User: A loop phenylalanine stands out at this site on an iron-sulfur cluster biosynthesis family protein from Bacillota.

The target sequence is MKVTVKDAAVNELKRLLESTGKEYLRFEIGAKTCCDYIFTLIPSEKTDRDAEMEDSGIKFLIYEDIKDTYEEAIVDYVAEGFARGLKIELK

The starting minibinder is SRERIRYYYKAFVVKLQRQGVSPDEAVRIKDEAKARVERLGIEDADEVEDFLEDTYDKTIERLNQ

How do they meet?

Expert: Binder helices 1 and 3 surround that residue, the target's Phe82, while helices 1 and 2 reach the target's strands. All structures and outcomes here are computed predictions, untested by experiment.

User: What does methionine in place of Lys30 do?

Expert: Lys30, on binder helix 2, only grazes the target's Thr33. Predicted affinity rises, and this mutant becomes the baseline, the design to beat. Methionine settles against Thr33, probably suiting its methyl group better than a charged side chain does. The binder's Lys10 also gains a salt bridge to target Asp36.

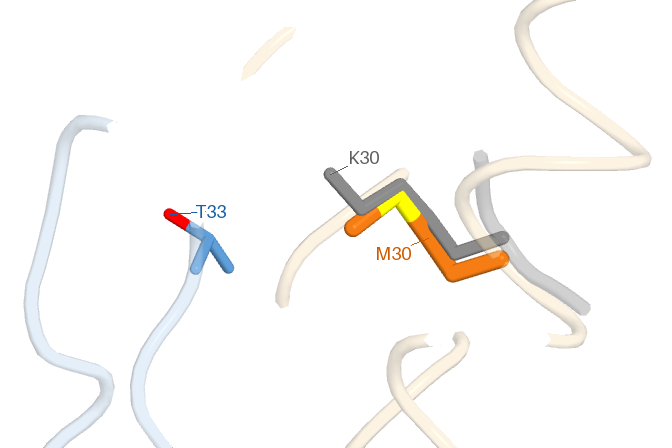
Methionine (orange) in place of Lys30 (gray), with the target's Thr33 (blue). Each close-up shows one of several predicted models, with close polar atoms joined by dashes; a bond that most other predictions lack is treated as absent in the text.

User: And histidine in place of Tyr7, with leucine in place of Gln17?

Expert: On helix 1, Tyr7 touches target Val78, Ala83 and Lys87 and hydrogen-bonds to Ala83's backbone; Gln17 bonds to target Gly30's backbone. The calculation favors the pair, and both join the baseline. His7 keeps the Ala83 and Lys87 packing, and Leu17 rests on Gly30. Packing may offset the lost hydrogen bonds, but neither edit can be credited alone.

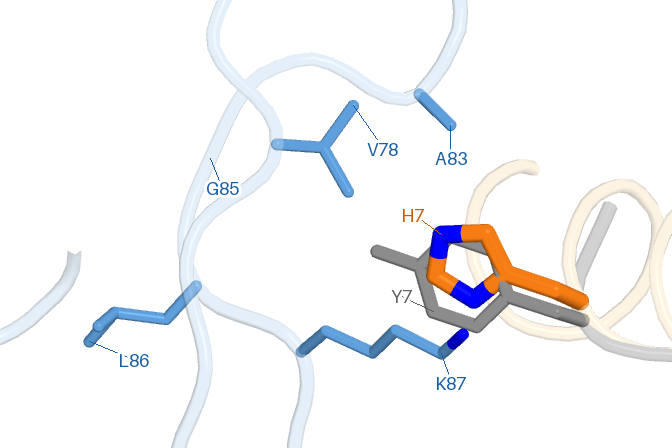
Histidine in place of Tyr7, near target Val78, Ala83 and Lys87.

User: Valine in place of Phe12?

Expert: Phe12, on helix 1, lies against target Phe82. The predicted effect is negative. Valine still reaches that ring, but presumably covers it less well than a broad aromatic side chain.

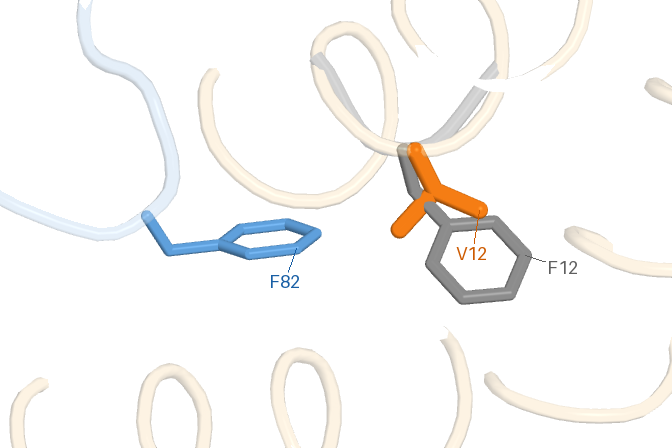
Valine in place of Phe12, beside target Phe82.

User: Lysine in place of Arg39?

Expert: Arg39, on helix 2, has no lasting target contact. Predicted affinity is essentially unchanged, so arginine stays. Lysine keeps the charge and likewise finds no partner.

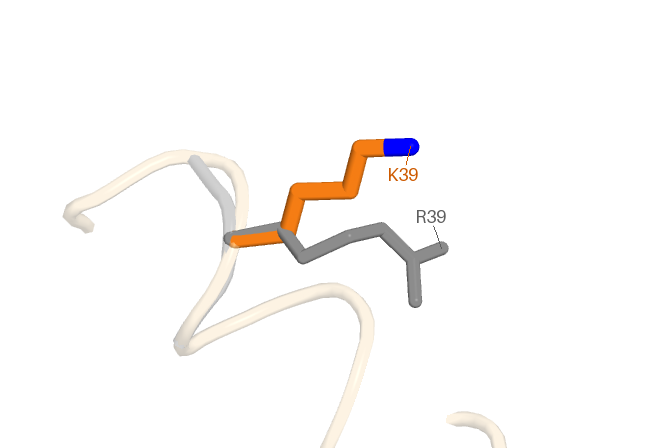
Lysine in place of Arg39, with no target residue close enough to draw.

User: What about arginine in place of Lys15, phenylalanine in place of Leu52 and arginine in place of Glu53?

Expert: Lys15 on helix 1 and the other two on helix 3 all touch target Phe82. This mutant is strongly disfavored by the calculation. Both arginines touch Phe82, and Arg15 bonds to its backbone, but Phe52 loses contact and binder Met30 leaves target Thr33. The bulkier side chains may distort the pocket around Phe82.

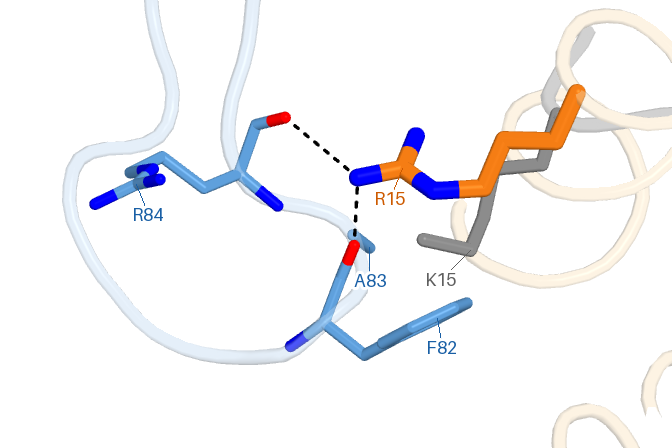
Arginine in place of Lys15, near target Phe82, Ala83 and Arg84.

User: Glutamate in place of Lys10, glutamine in place of Phe12 and aspartate in place of Glu53?

Expert: Lys10, on helix 1, touches target Ile38 and forms salt bridges with target Asp36 and Glu89; the others flank target Phe82. Predicted affinity falls sharply, and no reliable binding arrangement emerges. Charge repulsion and the lost aromatic ring could both contribute.

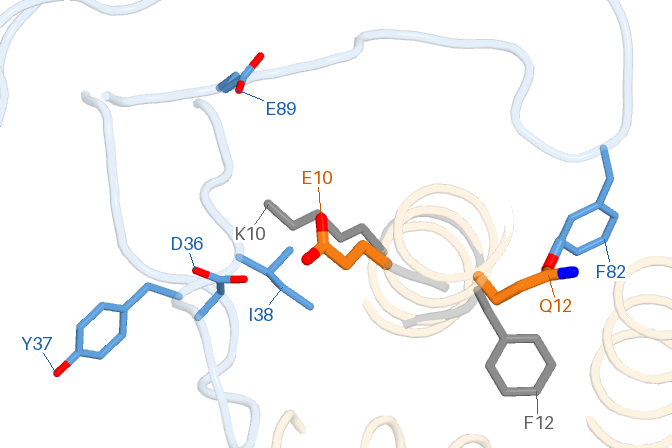
Glutamate in place of Lys10 and glutamine in place of Phe12, with target Asp36, Ile38, Phe82 and Glu89.

User: Histidine in place of Arg6, tyrosine in place of Lys15 and leucine in place of Glu53?

Expert: Arg6, on helix 1, pairs with the target's acidic Asp36 and Glu89; the others meet target Phe82. The mutant is far inferior by the score. Tyr15 bonds to the target loop's backbone and Leu53 still touches Phe82, but His6 manages only a hydrogen bond to Asp36. Losing arginine's reach and charge may outweigh the gains.

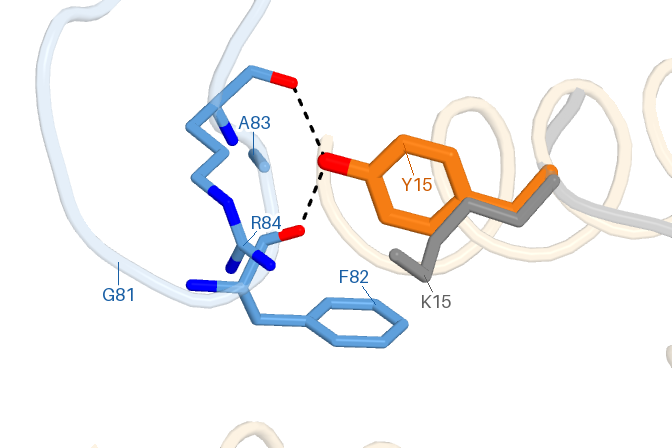
Tyrosine in place of Lys15, near target Phe82, Ala83 and Arg84.

User: Arginine in place of Lys10?

Expert: Lys10 engages target Asp36, Ile38 and Glu89. The predicted effect is neutral, and the baseline stands. Arginine retains Asp36 and Ile38 but not Glu89, while binder Arg6 loses its bridge to Asp36, suggesting that these particular pairings are dispensable.

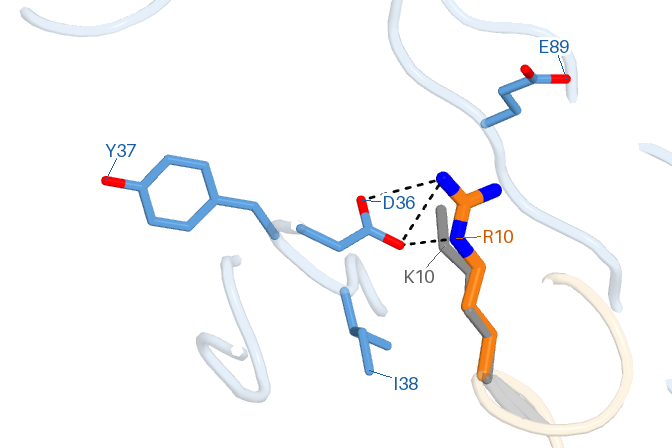
Arginine in place of Lys10, near target Asp36, Ile38 and Glu89.

User: Lysine in place of Arg18?

Expert: Arg18, on helix 1, just brushes target Arg84. The calculation has no real preference, so arginine remains. Lysine drops a contact that probably contributes little.

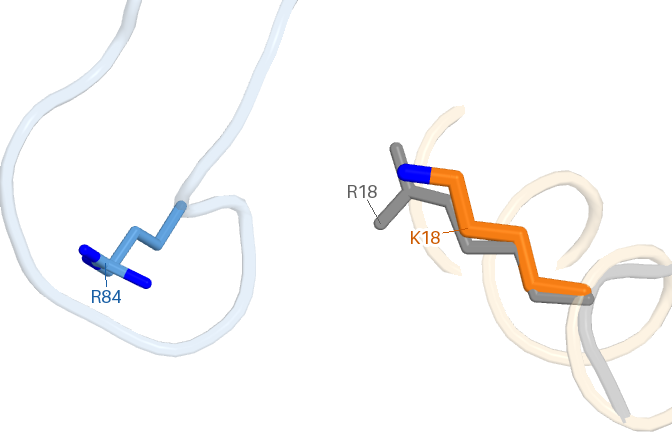
Lysine in place of Arg18, with target Arg84.

User: How about glutamate in place of His7 and tyrosine in place of Lys10?

Expert: His7 touches target Ala83 and Lys87; Lys10 meets target Asp36, Ile38 and Glu89. The predicted effect is strongly negative. Glu7 gains a salt bridge to Lys87, but Tyr10 keeps only Ile38, and the binder's Arg6 and Met30 lose target Asp36 and Thr33, respectively. The pair may shift how the binder sits.

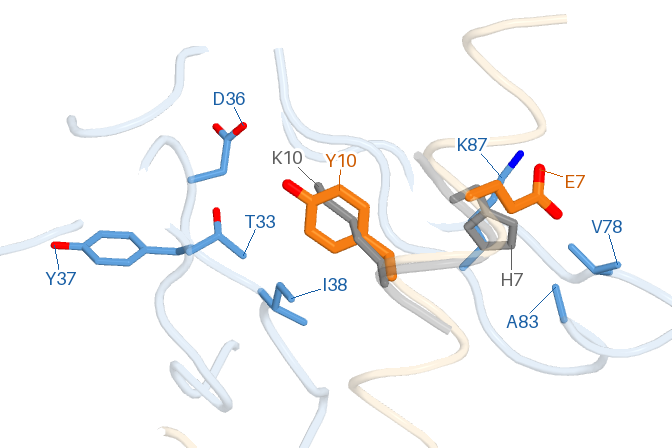
Glutamate in place of His7 and tyrosine in place of Lys10, with target Asp36, Ile38, Ala83 and Lys87.

User: Methionine in place of both Arg6 and Phe12?

Expert: Arg6 bridges to target Asp36 and Glu89, and Phe12 leans on target Phe82. Predicted affinity falls steeply. Met12 touches target Phe82 and Ala83, while Met6 holds nothing steadily. Removing both a charge and a ring plausibly weakens two patches at once.

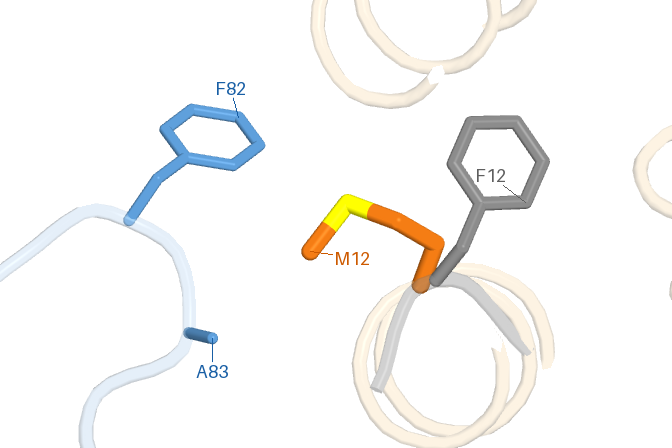
Methionine in place of Phe12, beside target Phe82 and Ala83.

User: Asparagine in place of Leu52, leucine in place of Glu53 and tryptophan in place of Tyr56?

Expert: All three original residues face target Phe82 from helix 3. The calculation disfavors this mutant. Trp56 maintains contact, but Leu53 hardly reaches and Asn52 disengages, which suggests a looser pocket.

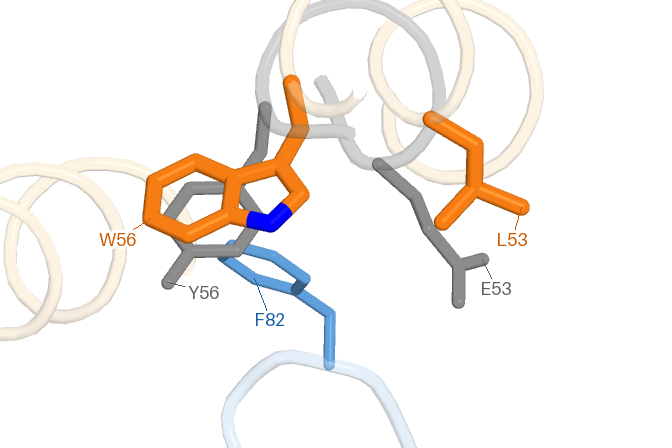
Tryptophan in place of Tyr56 and leucine in place of Glu53, with target Phe82.

User: Threonine in place of Val27, phenylalanine in place of Leu52 and arginine in place of Tyr56?

Expert: Val27, on helix 2, touches target Thr33, and the others border target Phe82. By the score, this is far inferior. The modelled complex is too uncertain for contacts to explain why, though arginine may be a poor substitute for an aromatic pocket wall.

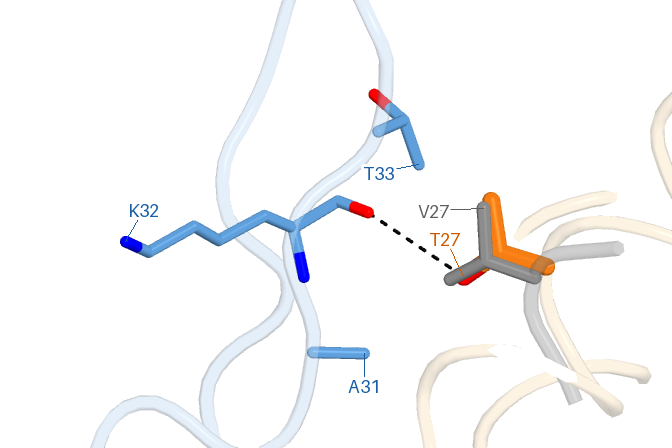
Threonine in place of Val27, with target Ala31, Lys32 and Thr33.

User: Methionine in place of Val13, isoleucine in place of Leu52 and glutamate in place of Tyr56?

Expert: Val13, on helix 1, sits against target Ile38, and the others against target Phe82. The calculation heavily disfavors the combination and cannot place the binder with confidence. Again a charge replaces the ring of binder Tyr56, a possible cause that no mutant isolates.

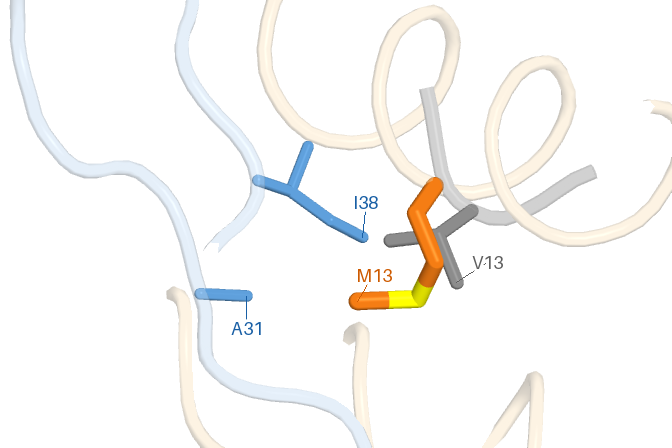
Methionine in place of Val13, with target Ala31 and Ile38.

User: Serine in place of Arg6, threonine in place of Lys15 and lysine in place of Met30?

Expert: On the target, Arg6 pairs with Asp36 and Glu89, Lys15 touches Phe82, and Met30 touches Thr33. There is a large fall in predicted affinity. Ser6 loses contact, while Thr15 and Lys30 merely skim their partners. Shorter side chains probably add to the cost of undoing the methionine edit.

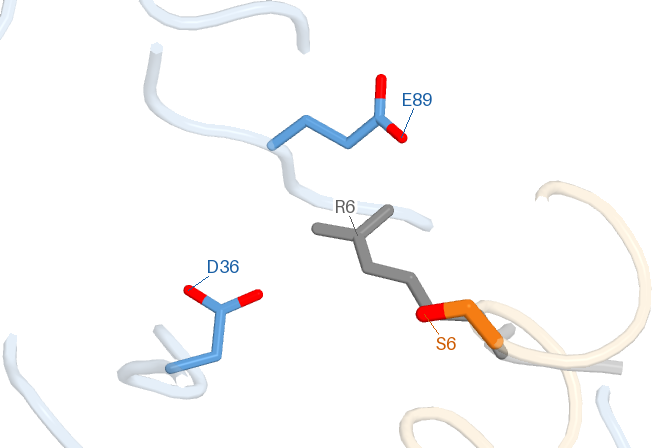
Serine in place of Arg6, with target Asp36 and Glu89.

User: Alanine in place of Lys10, glutamate in place of Arg18 and glutamate in place of Asp24?

Expert: Lys10 engages target Asp36, Ile38 and Glu89, Arg18 brushes target Arg84, and Asp24, on helix 2, has no stable target partner. The predicted effect is positive, and all three enter the baseline. Ala10 only grazes Ile38, and neither glutamate holds the target. Binder Glu3 now meets target Lys87 and Glu89, and binder His7 trades packing on target Ala83 for a backbone hydrogen bond, although binder Val27 and Leu52 lose their contacts. Helix 1 may reseat, or repulsion from Arg84 may ease; the contacts do not settle it.

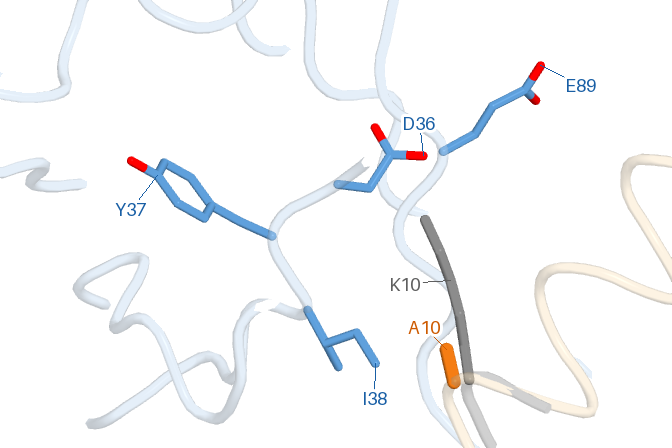
Alanine in place of Lys10, with target Asp36, Ile38 and Glu89.

User: Which design is best overall?

Expert: This latest baseline, which is far superior to the start by the score and has a confidently predicted interface. It carries His7, Ala10, Leu17, Glu18, Glu24 and Met30.

Its sequence is SRERIRHYYAAFVVKLLEQGVSPEEAVRIMDEAKARVERLGIEDADEVEDFLEDTYDKTIERLNQ

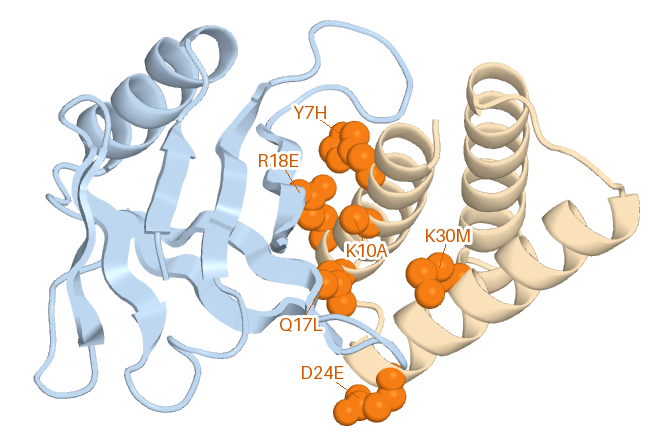
The final complex, with the target pale blue, the binder pale orange and side chains that differ from the start as orange spheres.

User: What does this target want from a binder?

Expert: The predictions favor enclosing the target's Phe82 with aromatic rings, the binder's Phe12 and Tyr56, and the long side chains of its Lys15, Glu49 and Glu53. Only Phe12 is supported by a single edit. Binder His7, Lys15 and Glu49 add hydrogen bonds to that target loop's backbone.

Elsewhere they favor nonpolar packing: binder Met30 on target Thr33, with binder Val13 and Leu17 on target Ile38 and Gly30. Binder Arg6, which ends up bonded to target Ile88's backbone, seems worth keeping, since every mutant replacing it fares far worse, though always alongside other edits. The salt bridges of binder Lys10 appear expendable.

The predictions argue against shrinking binder Phe12, returning lysine to binder position 30, and combinations that remodel helix 3 around target Phe82, especially with a charge in place of Tyr56.